Our target is a hotdog fold thioesterase from Chryseobacterium, possibly one domain of a larger protein.

Here is its sequence: LIEMPIKKEMINGLKTVHGGVTFAFADSALAFSSNNSGDAAVALNCIINFTKAGKEGDTFRAESILVNETRKTAVYDIKITNQNEELIAKFVGTVYKINKKVIEL

We start from this nanobody: QVQLQESGGGLVQAGGSLRLSCAASGNISSIYEMGWYRQAPGKEREFVAGINNLDMIFYADSVKGRFTISRDNAKNTVYLQMNSLKPEDTAVYYCAVIDRYGSRYSFRPDYWGQGTQVTVSS

Backbone model:
């Protein structure tokens, strides 16, 4: 469980949290909540559904759950709530695992 | 290749404070996220605090209000100010980096430091 206080800089012209901020929170929360090193992976698909606007003074909380993992893919589900346990957004990320020995960029 | 050097650990009385530093060097992209993790004996490594490339700051519930993370981008250094320390904060603290420009778009830390011991006596 990871929390982020909402700052004034995160507010759009409608006095609500910018959707890109909420997406970045989900993405970083997934990254920080992962344990252990693993194979290199690239994002294949990320989908976010915004269900409630955030406001200045809110504290966002993220819970990440590994939904499915295969040799080549993993799917993560991220639930974002505010300090009152109201759903702010749902994020689903799908990653494709790559073998560093066969991929040279 | 990124190299991470932690410093600032030590022995401190309960209620005391310590400031940890993590300097990153090597072939670092201009966009990265850094965090602190800790591992007590016999326990799994757990997230403590982090800061991403947009300066968004993240804390585990267990340290909220007591720990503060900050960054000096000119020095590629991240700091963890730990106040109101408790015996349960005793652990090896690790700095970690997620390199978004590297060979992967990572959902996990890519590089780890060697760790610095923090011991909080009652």
């Amino acid at each position: 469980l990871i929390e982020m206080p909402i700052k004034k800089e995160m507010i759009n012209g409608l006095k609500t949290v910018h959707g890109g901020v909420t997406f970045a929170f989900a993405d970083s929360a997934l990254a920080f909540s992962s344990n252990n090193s693993g194979d290199a992976a690239v994002a294949l698909n990320c989908i976010i559904n915004f269900t409630k606007a955030g406001k200045e003074g809110d504290t966002f909380r993220a819970e990440s759950i590994l939904v499915n993992e295969t040799r080549k893919t993993a799917v993560y589900d991220i639930k974002i709530t505010n300090q009152n346990e109201e759903l702010i957004a749902k994020f689903v990320g799908t990653v494709y695992k790559i073998n560093k020995k066969v991929i040279e960029l | 290749q990124v190299q991470l050097q932690e410093s600032g650990g030590g022995l401190v009385q309960a209620g005391g404070s310590l400031r940890l530093s993590c300097a990153a060097s090597g072939n670092i992209s201009s966009i990265y996220e850094m965090g602190w993790y800790r591992q007590a004996p016999g326990k799994e490594r757990e997230f403590v605090a982090g800061i991403n490339n947009l300066d968004m700051i993240f804390y585990a519930d267990s340290v909220k209000g007591r720990f503060t993370i900050s960054r000096d981008n000119a020095k590629n250094t991240v700091y963890l100010q730990m106040n109101s320390l408790k015996p349960e904060d005793t652990a090896v603290y690790y700095c970690a980096v997620i390199d978004r420009y590297g060979s992967r778009y990572s959902f996990r830390p890519d590089y780890w430091g060697q760790g610095t011991q923090v011991t909080v006596s009652s």

Numbering is sequential along each chain, without antibody conventions. All structures and binding outcomes here are computed predictions, with no experimental measurement behind them.

The site centers on a target helix carrying Phe25, Asp27, Ser28 and Phe32, with the N-terminus and a strand around Val42 nearby. From the binder, Phe47 and Phe58 rest against target Ile2 and Phe32, Glu33 and Asn52 hydrogen-bond to Ser28, and Arg100 forms a salt bridge with Asp27. Each mutant is compared with the template, the best design so far, beginning with this one.

The modeled complex suggests that Y59Q/R100Y loosens binding. In the template, the Tyr59 backbone hydrogen-bonds to target Glu3, and CDR3's Arg100 pairs with target Asp27. Tyrosine cannot supply that positive charge, which may matter, but the mutant has no reliable pose to inspect.

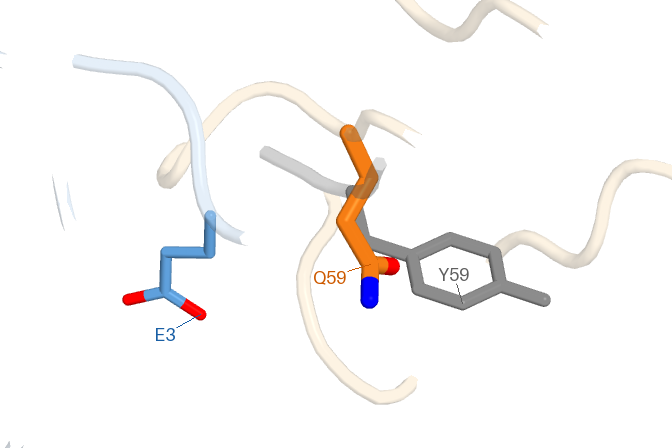
Y59Q beside target Glu3, with the old side chain gray, the new one orange and target residues blue. The close-ups each come from a single predicted structure, whose polar contacts are dashed; the description keeps to bonds found in a majority of the models.

Predicted binding after I57T/F107P is, tentatively, unchanged. CDR2 position 57 only grazes the target's N-terminal stretch either way. Proline in CDR3 gives up Phe107's packing on target Leu30 and Val95 and its backbone hydrogen bond to Ser34, so these contacts look dispensable. We keep the template.

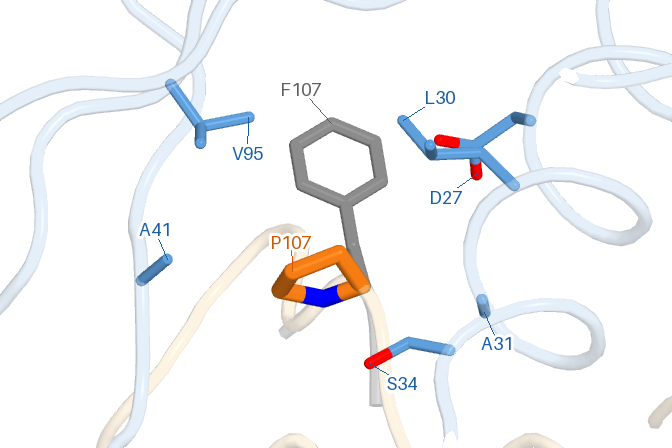
F107P with target Leu30, Ala31, Ser34 and Val95.

The I98L/R100Y/R108V mutant is predicted to bind worse than the template. All these substitutions hit CDR3 contacts: Ile98 with target Ala31 and Phe32, Arg100 with Asp27, and Arg108 with Ser34. Again no dependable pose emerges. Both mutants with R100Y have lost ground, though neither tests it alone.

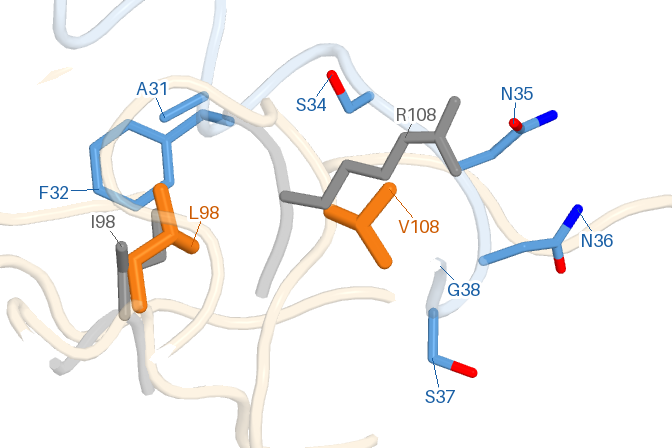
R108V and I98L laid onto the template's pose, near target Ala31, Phe32 and Ser34.

Per the model, I57L/D110T probably boosts affinity. Position 57 stays peripheral. In CDR3, Asp110 had no steady partner, whereas Thr110 hydrogen-bonds to target Asn35, and a neutral hydroxyl may suit this spot better than a carboxylate. The pose also shifts: binder Tyr37 reaches target Asn36, and Phe107 leaves Leu30 and Val95. This becomes our template.

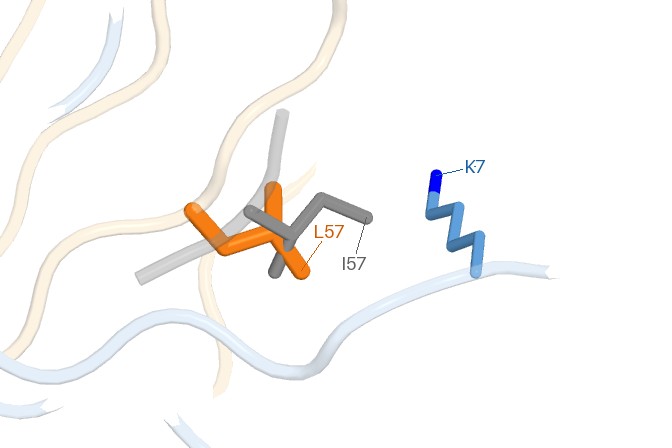
I57L near target Lys7.

The modeled complex suggests that S106K/F107I leaves binding about the same. Serine and lysine at 106 both just brush target Val42. Phe107 now lies against target Val42, Ile98 and Ile103, and the smaller isoleucine retains only Ile103, at little apparent cost. The template stays.

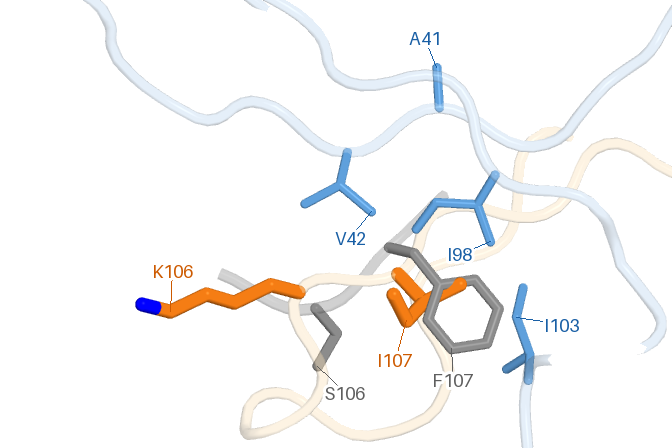
F107I and S106K with target Val42, Ile98 and Ile103.

With I51V/P109A, predicted binding is tentatively improved. Neither CDR2 position 51 nor CDR3 position 109 touches the target much, before or after. Around them, though, binder Tyr37 gains a hydrogen bond to target Asn35, Arg108 gains one to Ser34, and Ser106 settles against Ala43, while Trp112 lets go of Gly38. Removing proline may let the loop seat differently, although I51V could contribute too. We carry both forward.

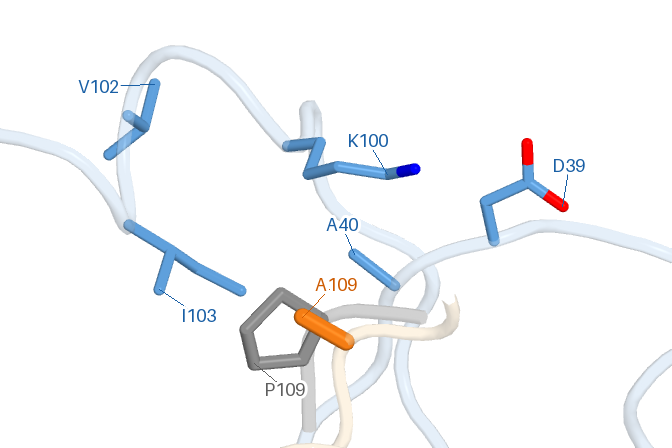
P109A with target Asp39, Ala40, Lys100 and Ile103.

The Y59K/F107E mutant is judged worse in predicted binding. Lys59 loses the backbone hydrogen bond to target Glu3 and forms no salt bridge in return. Glu107 gives up phenylalanine's packing on target Val42, and a charge is plausibly a poor match for that nonpolar neighbor. We leave both behind.

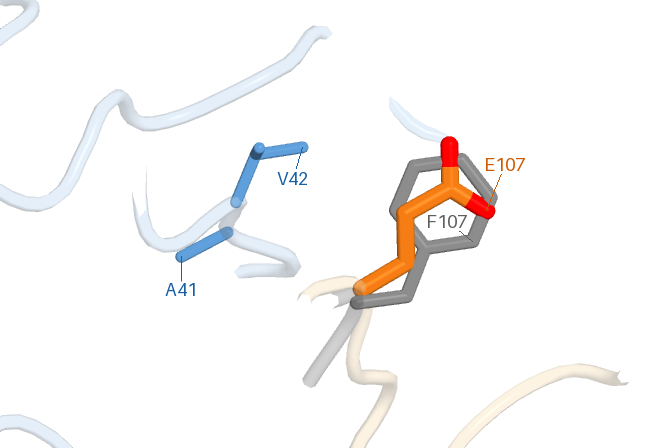
F107E beside target Ala41 and Val42.

Per the model, G50Y/T110P probably lowers affinity sharply, and no trustworthy pose remains. CDR2's Gly50 lies close to target Phe32, where a tyrosine may not fit. Thr110 was hydrogen-bonding to target Asn35 and, through its backbone, to Asp39 and Lys100. Proline has neither a hydroxyl nor a backbone NH, so either substitution could be responsible.

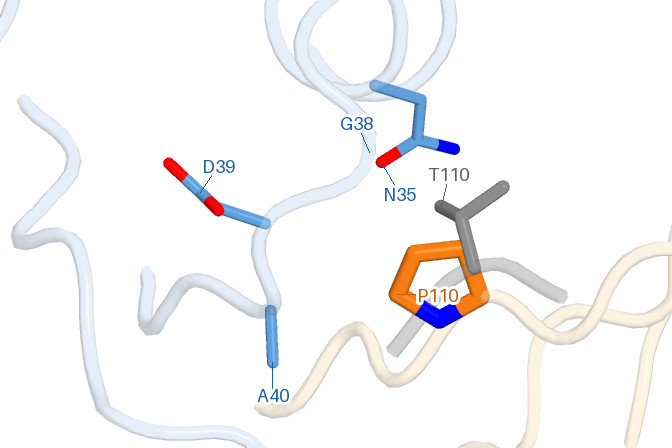
T110P with target Asn35, Gly38, Asp39 and Ala40.

The modeled complex suggests that E33L/V51I loosens binding greatly. Glu33, in CDR1, hydrogen-bonded to target Ser28 and leaned on Phe32. Leucine cannot make that bond, and neither new residue holds a steady contact. The binder moves, gaining an Asp55 salt bridge to target Lys7 but losing Tyr37's bonds to Phe32 and Asn35. Since earlier templates carried Ile51, I suspect the loss of Glu33.

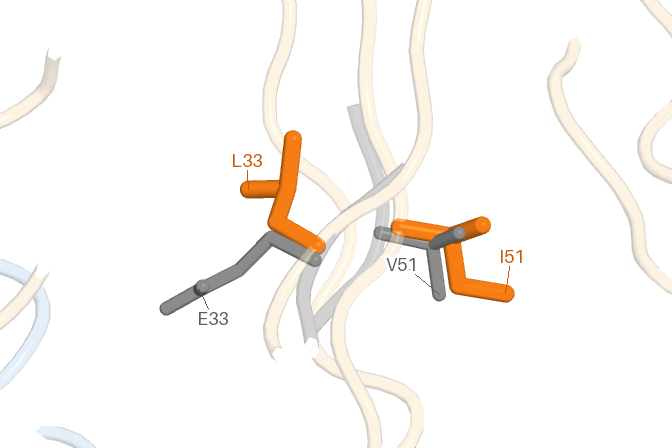
E33L and V51I, with the old binder laid onto the new pose and no target residue close enough to draw.

For Y101N/R108V, predicted binding is tentatively reduced. In CDR3, Asn101 loses tyrosine's packing on target Ile103. Arg108 was hydrogen-bonding to target Ser34, Asn35 and the backbones of Gly38 and Ala41, whereas the short, nonpolar valine merely skims the surface. Binder Ser106 also loses its hold on target Ala43. Arginine's reach and hydrogen-bond donors seem well suited here.

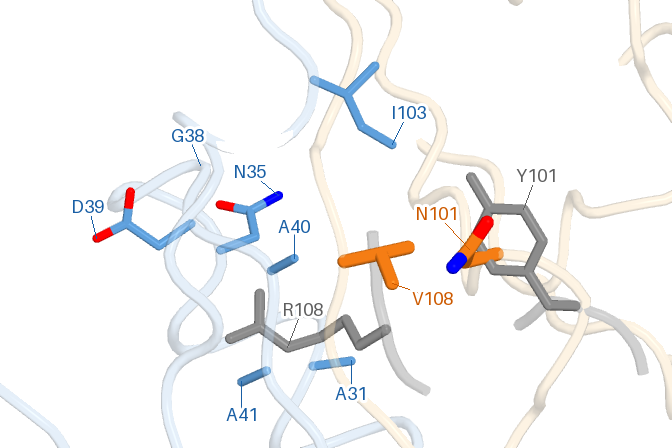
R108V and Y101N with target Asn35, Gly38, Ala41 and Ile103.

The V51W/M56Y mutant in CDR2 is judged equivalent in predicted binding. Even tryptophan at 51 hardly meets target Phe32. Met56 fits against target Met4, Val21 and Ala24, while tyrosine keeps only Val21. These positions appear to tolerate bulk without profiting from it, so the template stands.

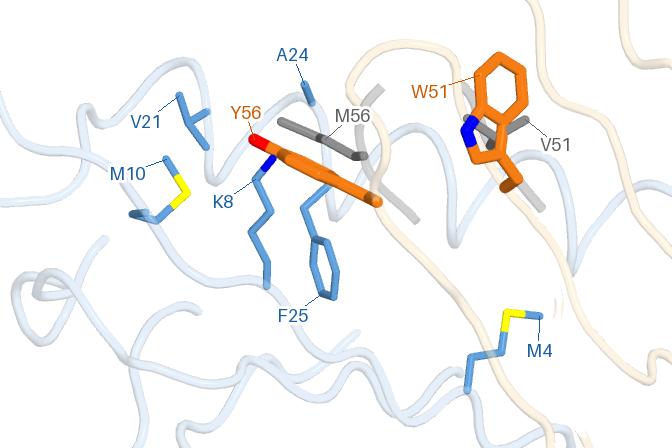
M56Y and V51W with target Met4, Val21, Ala24 and Phe25.

Per the model, Y105V/S106K/F107I probably boosts affinity. Tyr105 no longer had a steady contact, and valine lightly touches target Phe23, Asp27 and Ala43. Lys106 preserves the backbone hydrogen bond to Ala43, and Ile107 trades Val42 for Ile103. S106K/F107I made no difference earlier, which hints at Y105V, but that was on another template, and these modest contacts do not settle it. We adopt all three.

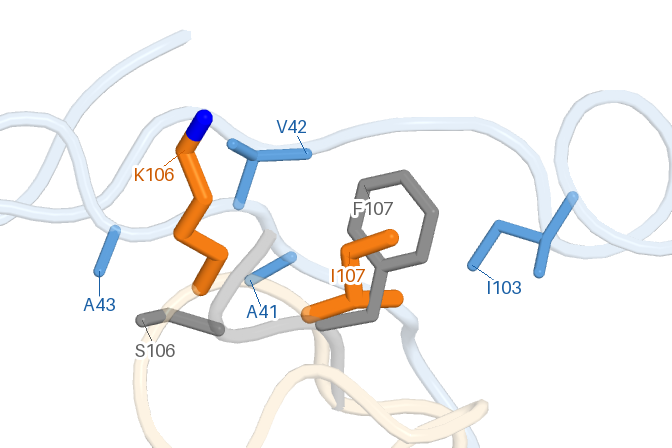
S106K and F107I with target Ala41, Val42, Ala43 and Ile103.

The modeled complex suggests that F58H/T110L loosens binding severely, leaving the pose unresolved. CDR2's Phe58 sat among target Ile2, Phe25, Ser28 and Phe32, a largely nonpolar patch that should suit histidine less well. Leu110, meanwhile, lacks threonine's hydroxyl for target Asn35. We cannot divide the loss between them.

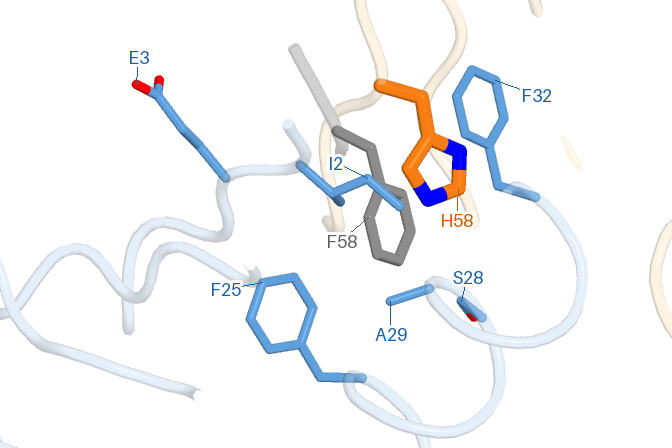
F58H with target Ile2, Phe25, Ser28 and Phe32.

Predicted binding after A109P/T110D is, tentatively, much reduced. These substitutions restore the starting residues. Pro109 makes only glancing contact, and Asp110 loses threonine's hydrogen bonds to target Asn35 and Lys100. The pose shifts, and binder Tyr37 loses Asn35 as well. A stiffer loop and an acid near target Asp39 could both work against the template's arrangement.

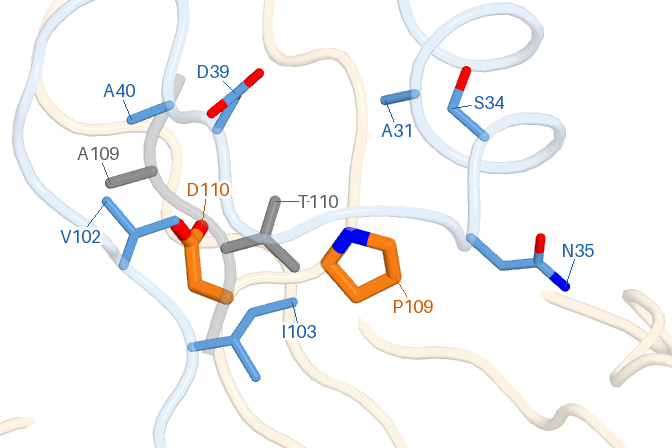
T110D and A109P with target Ser34, Asn35, Asp39 and Ile103.

The D55Q/A96R mutant is judged about equal in predicted binding. Asp55, in CDR2, only grazed target Lys7, and glutamine finds no steady partner. At the base of CDR3, Arg96 reaches beyond alanine to hydrogen-bond with the backbones of target Ala31, Ser34 and Asn35. But binder Tyr37 loses its bond to Asn35, and Ile98 leaves Phe32. Gains and losses may cancel, and we keep the template.

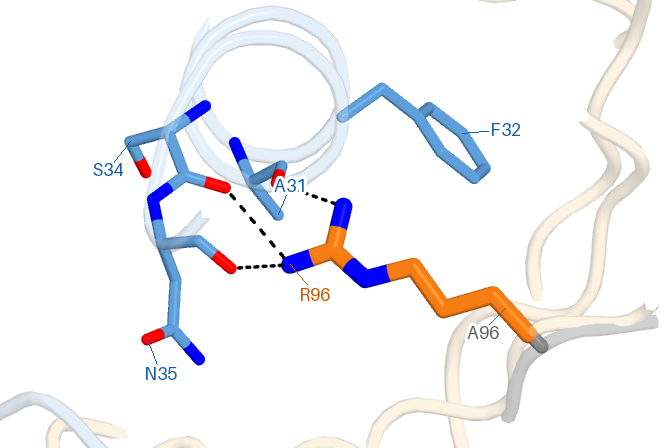
A96R with target Ala31, Phe32, Ser34 and Asn35.

Per the model, K106S/A109P/T110D probably lowers affinity by a wide margin. The pose moves again. Ser106 lacks the backbone bond to target Ala43, Pro109 scarcely touches Ser34, and Asp110 loses Asn35 and Lys100. Serine made that Ala43 bond in an earlier template, and A109P/T110D was already costly without K106S, so that pair is the likelier cause.

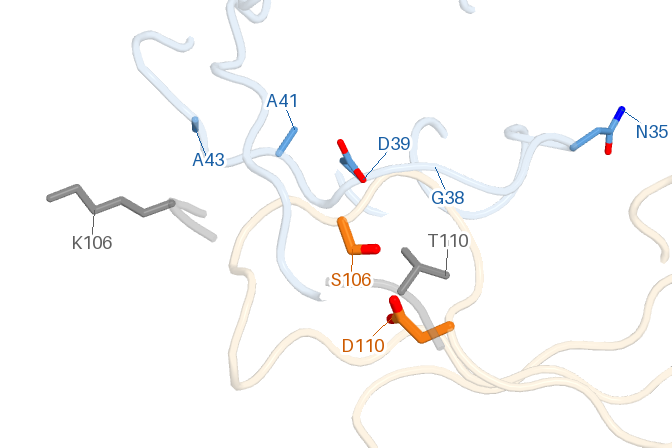
T110D and K106S with target Asn35, Asp39, Ala41 and Ala43.

The modeled complex suggests that L57I/Y59I/I98S tightens binding. Positions 57 and 59 only skim the target's N-terminus, before and after. Ser98 actually surrenders isoleucine's packing on target Ala31 and Phe32 and sits lightly by Asn35. The gains come elsewhere: binder Arg45 hydrogen-bonds to target Asn36, Thr110 packs against Asp39, and Tyr111 against Glu104. The binder may be settling more closely, but the mutated residues' own contacts do not explain the result. This is our new template.

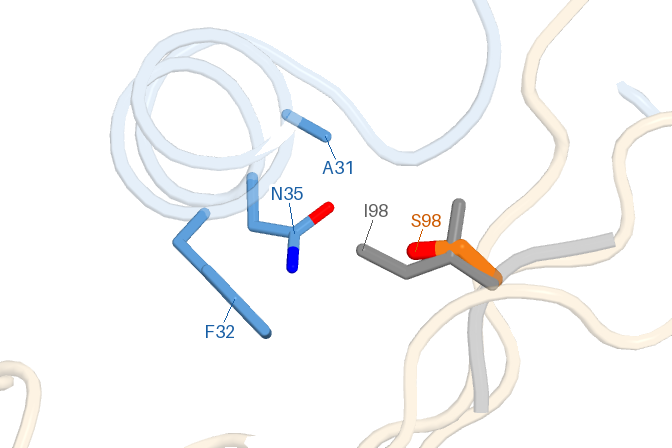
I98S with target Ala31, Phe32 and Asn35.

With F58V/I59V/S98G, predicted binding is, tentatively, far weaker, and no convincing pose is found. Ile59 and Ser98 had only light contacts, whereas Phe58 covered target Ile2, Phe25, Ser28 and Phe32. Valine is probably too small to do the same, although glycine could also make CDR3 more flexible.

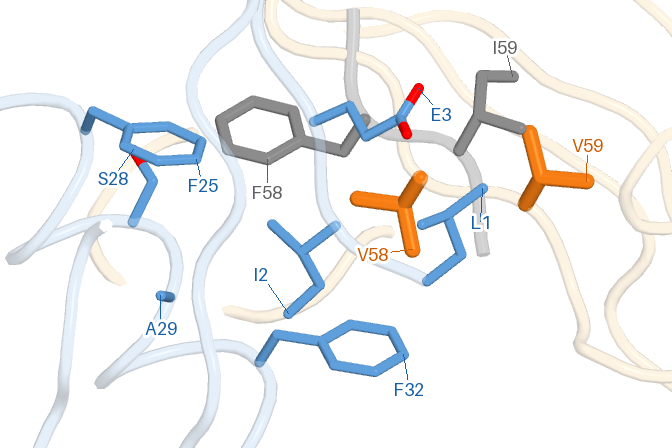
F58V and I59V with target Ile2, Glu3, Phe25 and Phe32.

The best design overall is therefore the template we reached with L57I/Y59I/I98S. With position 57 back at isoleucine, it differs from the start by I51V/Y59I/I98S/Y105V/S106K/F107I/P109A/D110T. It is predicted to bind far better than the starting nanobody, with moderate confidence in the modeled interface.

Here is that design: QVQLQESGGGLVQAGGSLRLSCAASGNISSIYEMGWYRQAPGKEREFVAGVNNLDMIFIADSVKGRFTISRDNAKNTVYLQMNSLKPEDTAVYYCAVSDRYGSRVKIRATYWGQGTQVTVSS

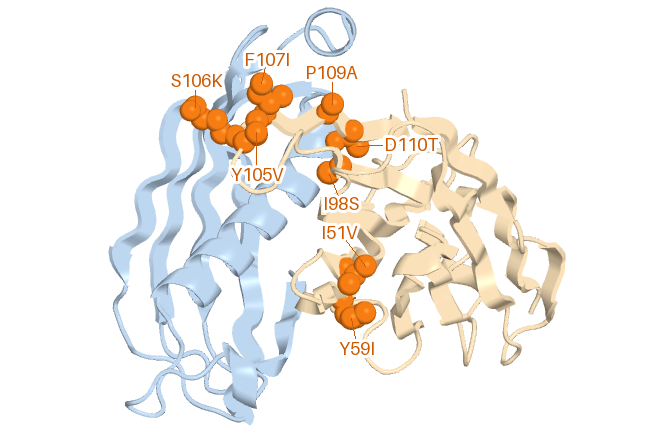
The whole final complex, with the target pale blue, the binder pale orange and side chains that differ from the start as orange spheres.

So what does this target want? Because substitutions always came in groups, any single assignment is an inference. The predictions favor a large nonpolar ring at binder position 58, supported by Phe47 and Met56, over the target's Ile2, Phe25 and Phe32. Along the helix, they favor polar partners: Glu33 and Asn52 for target Ser28, a positive Arg100 for Asp27, and Tyr37 for Asn35 and the Phe32 backbone.

Further along CDR3, they favor Arg108 reaching target Ser34 and Asn35, alanine over proline at 109, and a small hydroxyl-bearing threonine at 110 for Asn35. A backbone bond from position 106 to target Ala43 and a nonpolar residue at 107 complete that edge. Binder positions 51, 55 and 57 appear more forgiving.

The predictions argue against making Phe58 smaller or more polar, replacing Glu33, Arg100 or Arg108 with uncharged, hydrophobic residues, adding bulk at 50 or an acid at 107, and putting aspartate, leucine or proline at 110. They favor judging each substitution by the whole interface, since several improvements come with new contacts at residues that were never changed.